# Mutating a minibinder against an E. coli peptidoglycan-binding-like protein

The target was a peptidoglycan-binding-like protein from Escherichia coli O157:H7, or possibly one domain of it.

Target sequence: SSACFNEAGTMFRIEPNLIKAIALVESNLKKDSIGKNRDKKNNIKSFDYGLMQINQMHIPMLKKRGIIKDERDLLDNPCLNIKIGTEILYKHFSRCGMTWQCLGTYNAGFAMDNQKKRLQYAKKIYIVYTRLNELDNRKALAK

Starting 82-residue minibinder: MSKYDELVDRLAEAYQVTDPDAKEEVRELFKSYGVTDEILEEALAIPPGEISIVDIIEAALKRSGSLERVLAAFASHSFPAR

Backbone model:
């Protein structure tokens, strides 16, 4: 579990506590979480899977790349879920830069009218992220 | 087991945080932010779909007077690069 965040962070050069903060906000760290995205008529448009809430739109390419057999792999393999979510985040940063504003695209996408939602999401991540770092620092000093 | 730990266990169950490592992370975060028995009891009275674990943490920051300072630092803070 914690090792999976460290592993993904090393692979994509993203701080493990940032990734863990995203997982906390996205799924409350529940590995088998399934989120529902609804359209304006309240019909289910897509699902989000697992710790990092990987959107259903990614599944065809993940299957084509041989990374998953189907969406159950995203629930049953928490390390795989974290790695895939971190890769998605990495691609977002590659597109709009290593910024808190760009982090918000993980949740709210790139649409021009979603800037406020992106900022609100980034704020939640920041709050958790800074405390995870403080907690790590306190543990290091106590030892 | 302390009353605090019992409240955290009840909250984790309500929020379907069943992984022991995940529950311990939540407990450590709550203690770090000064989430009190009172805040946990208030959160337990609210249906899980209406608030998040992060909302509970924000409530603790508001009560300690720290939330505005944290958000001000966010607005001016450079993104950490590794």
């Amino acid at each position: 579990s914690s090792a999976c965040f460290n592993e993904a962070g090393t692979m994509f050069r993203i701080e493990p506590n940032l990734i863990k903060a995203i997982a906390l906000v996205e799924s409350n760290l529940k590995k088998d979480s399934i989120g529902k995205n609804r359209d304006k008529k309240n019909n289910i448009k897509s699902f989000d899977y697992g710790l990092m809430q990987i959107n259903q739109m990614h599944i065809p390419m993940l299957k084509k790349r041989g990374i998953i057999k189907d969406e159950r792999d995203l629930l049953d393999n928490p390390c795989l879920n974290i790695k895939i979510g971190t890769e998605i985040l990495y691609k977002h940063f590659s597109r709009c830069g290593m910024t808190w504003q760009c982090l918000g695209t993980y949740n709210a996408g790139f649409a021009m009218d979603n800037q406020k939602k992106r900022l609100q999401y980034a704020k939640k991540i920041y709050i958790v992220y800074t405390r995870l770092n403080e907690l790590d620092n306190r543990k290091a000093l106590a030892k | 087991m302390s009353k605090y730990d019992e409240l955290v266990d009840r909250l984790a169950e309500a929020y379907q945080v069943t992984d022991p490592d995940a529950k311990e992370e939540v407990r450590e975060l709550f203690k770090s932010y000064g989430v009190t028995d009172e805040i946990l009891e208030e959160a337990l009275a609210i249906p899980p779909g209406e608030i998040s674990i992060v909302d509970i943490i924000e409530a603790a920051l508001k009560r300690s007077g720290s939330l505005e300072r944290v958000l001000a630092a966010f607005a001016s803070h450079s993104f950490p690069a590794r």

The target site was mostly helical, mixing nonpolar side chains such as L24, W100 and I127 with charged ones such as K20, R131 and K139. All structures and binding outcomes here were computed, with no affinity measurements behind them.

Each mutant was made from the running best and compared with it. Target residues are labelled as such; all others are the binder's.

## D37E

D37, in helix 3, had no assignable contacts because the starting binder could not be placed reliably. Lengthening it to glutamate was predicted to be slightly beneficial, and E37 was kept. The placement remained uncertain, so no contact explained the gain.

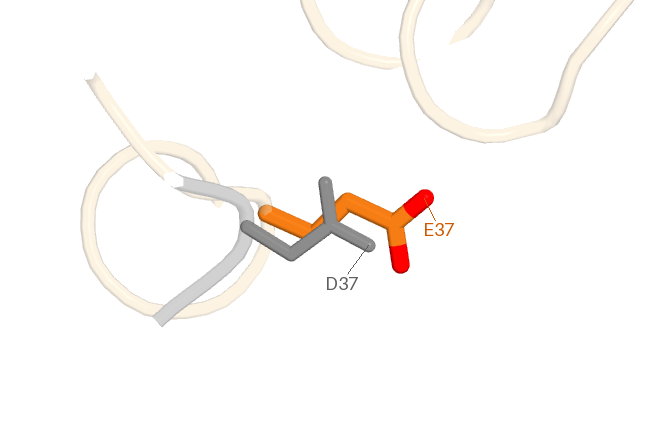
D37E, with the old side chain gray and the new one orange; target residues, otherwise blue, were too distant to draw. In every panel, a dashed line is a polar contact in that particular model; a bond that most other predictions lack is treated as absent in the text.

## E25D+P80L

E25 in helix 2 and P80 in the terminal loop also lacked assignable partners. The calculation favored this mutant, which became the running best. A defined complex emerged: D25 formed a salt bridge with target K20, while L80 lay against target L18, F93, M98, T99 and W100, with a backbone hydrogen bond to that methionine. Charge pairing and nonpolar burial may both have helped.

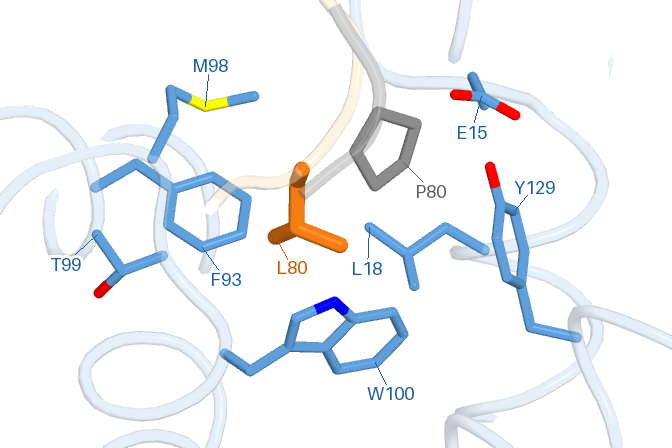
P80L with target E15, L18, F93, M98, T99, W100 and Y129.

## Y15D+S32Q+Y33Q

Y15 in helix 1 grazed target N28 and K30. In helix 2, S32 hydrogen-bonded to target R131, and Y33 touched target I127 and R131. The combination was computed to be favorable and was carried forward. Q32 reached target E134, L135 and R138, Q33 stayed against target R131, and D15 remained peripheral. Broader coverage of that target helix possibly contributed.

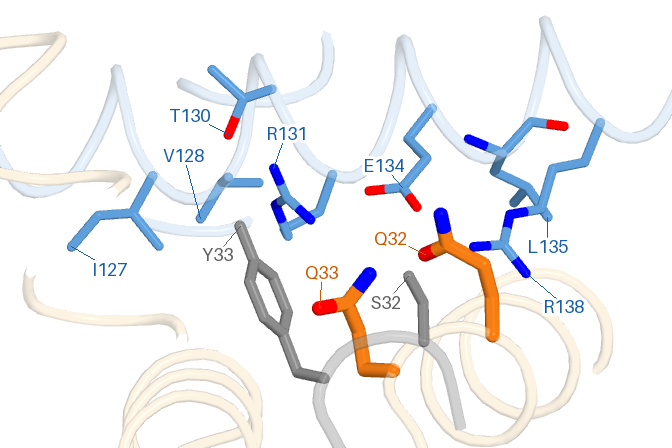
S32Q+Y33Q with target I127, R131, E134, L135 and R138.

## Q33R+L71W+F74W

Q33 touched target R131. In helix 5, L71 met target K123 and I127, and F74 sat among target W100, L119, A122, K123 and Y126. By the model, this mutant was far less likely to bind. It had no reliable placement, perhaps through tryptophan crowding or repulsion between arginines.

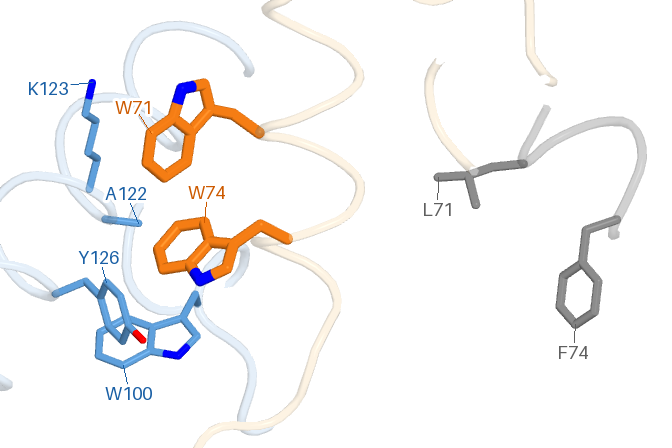
L71W+F74W with target W100, A122, K123 and Y126, the old binder overlaid on the new pose.

## D15Y+L29W

D15 skimmed target N28 and K30, while L29 in helix 2 rested against target R131 and L132. The pair was predicted to be strongly deleterious. The binding mode became uncertain. Since an earlier complex had accommodated Y15, the bulky tryptophan was the likelier cause.

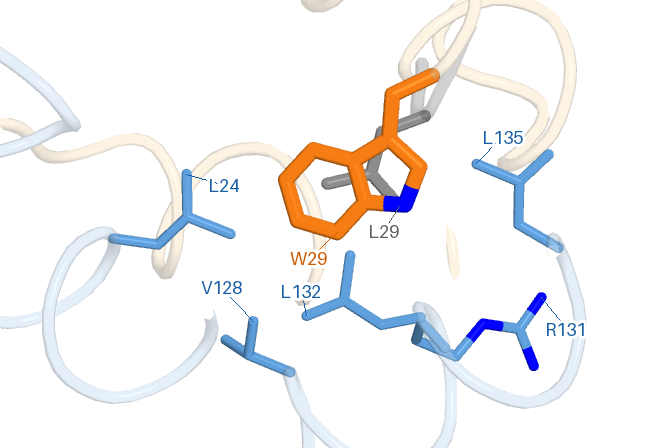
L29W with target L24, V128, R131, L132 and L135.

## E58F+F79V

E58 in helix 4 touched target I127, and loop residue F79 touched target T99. These mutations were predicted to be neutral and were not kept. F58 added target K124, while V79 made only glancing contacts, so a gain may have offset a loss.

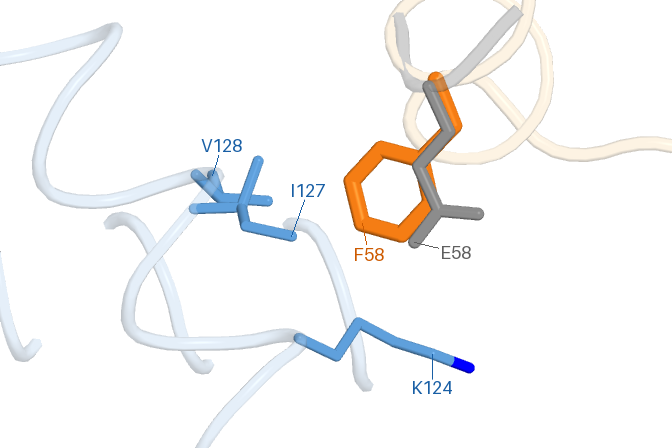
E58F with target K124, I127 and V128.

## F74V

F74 occupied the patch around target W100 and Y126. Valine was predicted to destabilize the complex greatly. No dependable arrangement survived, suggesting that a short, branched side chain could not replace the ring's broad nonpolar surface.

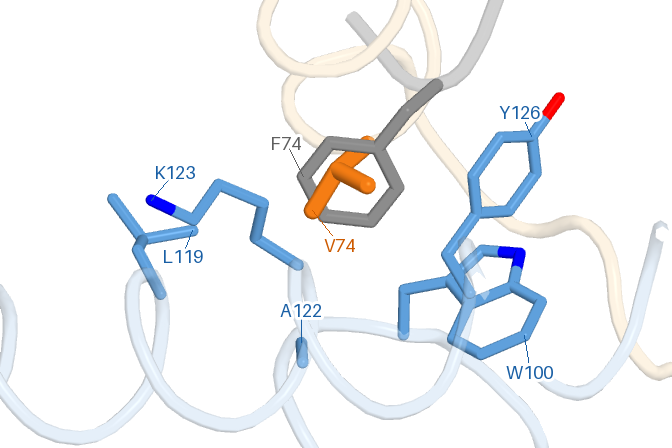
F74V with target W100, L119, A122, K123 and Y126.

## D25N+E28F

In helix 2, D25 paired with target K20, while E28 paired with target K139 and touched target L135. The calculation strongly disfavored this mutant. The binder could no longer be positioned with confidence, plausibly because neither replacement could form a salt bridge.

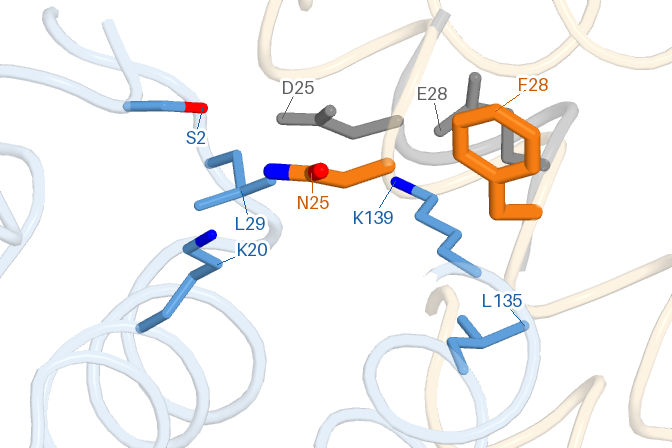
D25N+E28F with target S2, K20, L29, L135 and K139.

## F74Q+F79Q

F74 lay against target W100 and Y126, and F79 against target T99. The glutamines were computed to be highly unfavorable. The complex became ill-defined, as with F74V, again consistent with a need for a sizeable nonpolar group at 74.

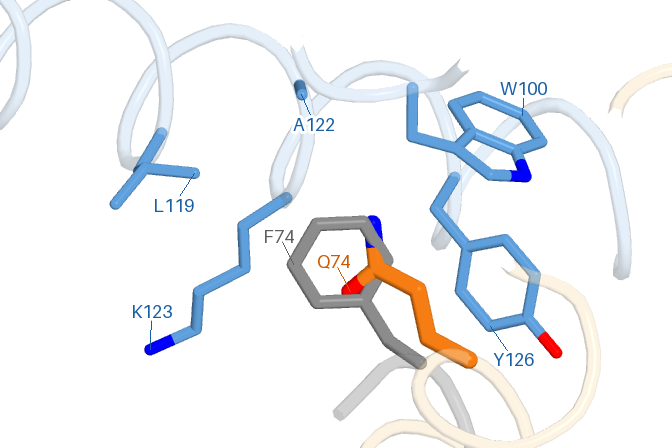
F74Q with target W100, L119, A122, K123 and Y126.

## Q32S+Q33R

Q32 contacted target E134, L135 and R138, and Q33 contacted target R131. The model rated binding far less likely. No reliable geometry remained; a positive charge beside target R131 was one possible cause.

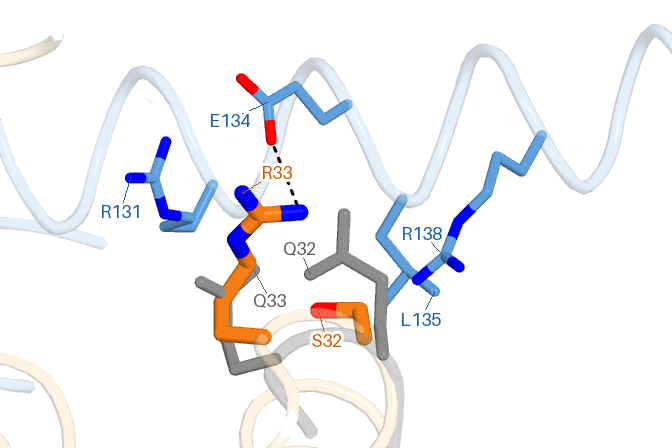
Q32S+Q33R with target R131, E134, L135 and R138.

## Q32S+A60G

Q32 lay along target E134, L135 and R138, whereas A60 in helix 4 had no persistent partner. This pair was computed to be probably unfavorable and was dropped. S32 made a backbone hydrogen bond with target R138, but L29 and V54 lost nonpolar contacts. Glycine may also have loosened helix 4.

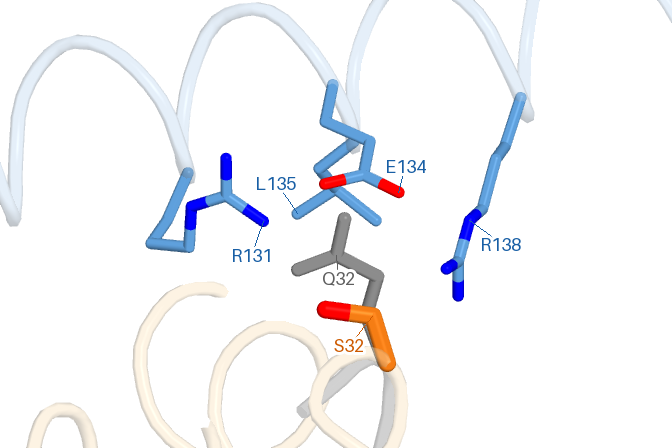
Q32S with target R131, E134, L135 and R138.

## E28L+Q33R

E28 formed a salt bridge with target K139, and Q33 adjoined target R131. A large destabilization of the complex was predicted. The binder had no settled position, perhaps because both mutations made helix 2 less negative opposite basic target residues.

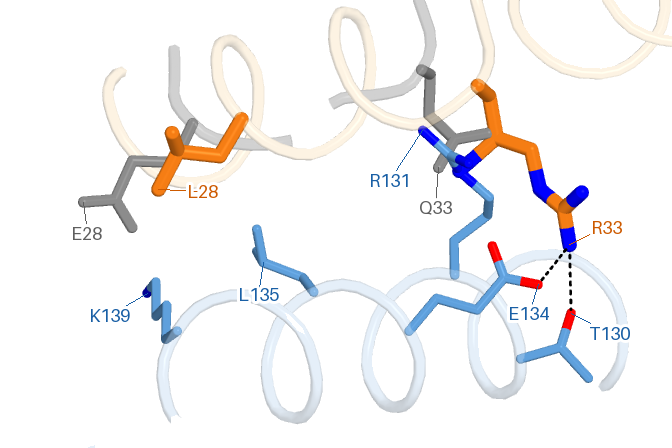
E28L+Q33R with target T130, R131, E134, L135 and K139.

## L29P+S52K

L29 met target R131 and L132, and loop residue S52 brushed target N28. The mutations were predicted to be deleterious. K52 stayed peripheral, but the binder shifted, P29 made no lasting contact, and the D25 and E28 salt bridges disappeared. Proline probably distorted helix 2.

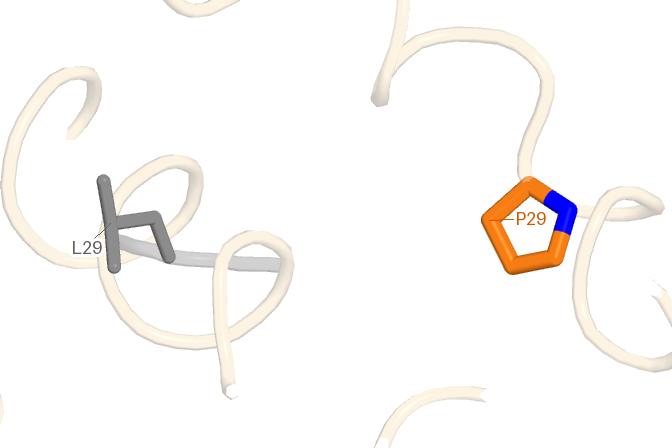
L29P, with the old binder overlaid on the new pose and no target residue near enough to draw.

## Q33K

Q33 rested against target R131. Lysine was strongly disfavored by the calculation. K33 made a backbone hydrogen bond with that arginine, while L29 traded its packing against target R131 and L132 for target L24. Alongside the Q33R mutants, this single mutation suggested that positive charge suited position 33 poorly.

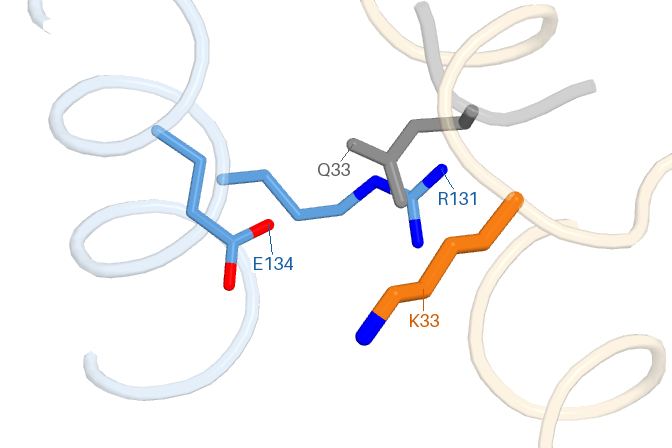
Q33K with target R131 and E134.

## A22L+Q32S+V54I

A22 in helix 2 touched target L29, Q32 met target E134, L135 and R138, and V54 in helix 4 met target V25 and V128. Predicted to be highly beneficial, this mutant became the running best. L22 retained target L29, I54 contacted target I127 and V128, and S32 made a backbone hydrogen bond with target R138. Because earlier Q32S mutants had shown no gain, the larger nonpolar side chains seemed the likelier contributors, though neither was tested alone.

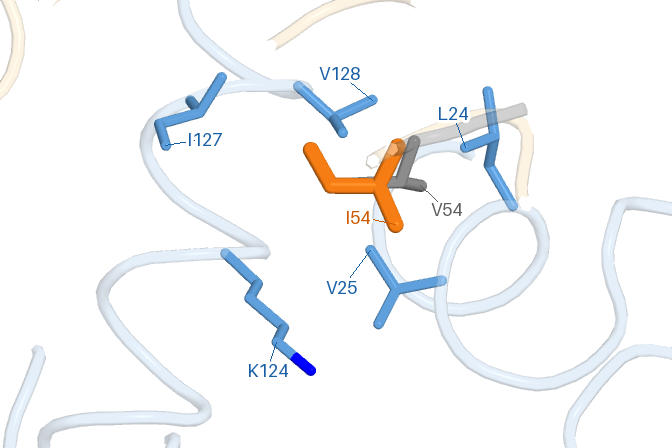
V54I with target L24, V25, K124, I127 and V128.

## Q16G+K23R

Loop residue Q16 leaned on target K30, while K23 in helix 2 had no regular partner. The calculation slightly favored the pair, and both were kept. G16 only grazed target K30 and R23 remained unengaged, but V17 now reached target L29. Glycine may have let the loop adjust.

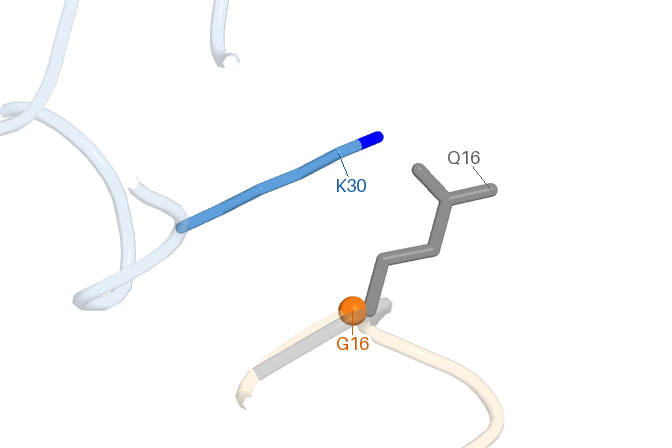
Q16G with target K30.

## D15K+D21E+Q33Y

D15 brushed target N28 and K30, D21 in helix 2 touched target S1, and Q33 met target R131 and hydrogen-bonded to target E134. The combination was predicted to stabilize the complex and was retained. Y33 lay against target I127 and R131, hydrogen-bonding to the isoleucine's backbone. E21 hydrogen-bonded to the backbone of target S2, while K15 stayed marginal. The ring's packing and the new hydrogen bonds could each have helped.

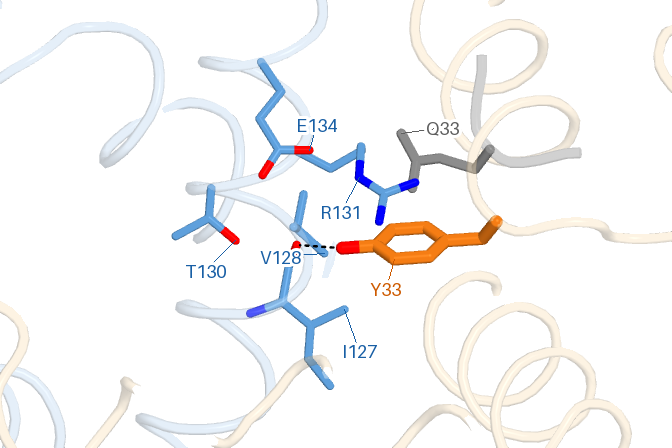
Q33Y with target I127, V128, T130, R131 and E134.

## The final design and what the target wanted

The overall best carried Y15K+Q16G+D21E+A22L+K23R+E25D+D37E+V54I+P80L, with S32 and Y33 restored. By the model, it was far more likely to bind than the start.

Final sequence: MSKYDELVDRLAEAKGVTDPELREDVRELFKSYGVTEEILEEALAIPPGEISIIDIIEAALKRSGSLERVLAAFASHSFLAR

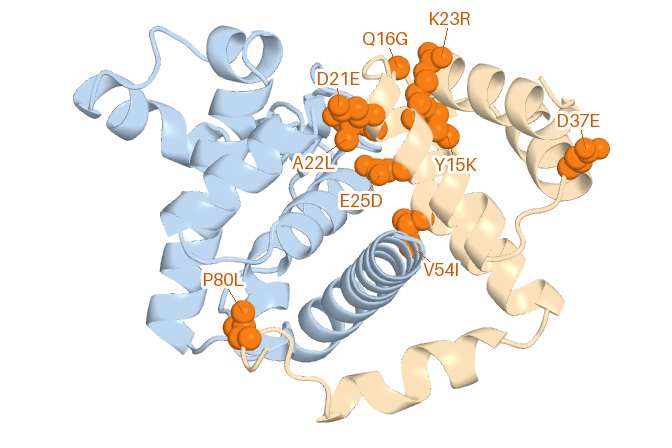
The final complex, with the target pale blue, the binder pale orange and side chains differing from the start as orange spheres.

The predictions favored phenylalanine at 74, against target W100 and Y126, and acidic residues at 25 and 28, facing target K20 and K139. Around target R131 they favored uncharged side chains: leucine at 29, serine or glutamine at 32, and tyrosine or glutamine at 33. Nonpolar L22, I53, I54, L71, F79 and L80 extended the modelled interface, although their individual contributions were not isolated.

The calculation most directly disfavored shrinking F74 to valine and placing a positive charge at 33. Combined mutations also argued against glutamine or tryptophan at 74, tryptophan or proline at 29, and removing the acids at 25 and 28.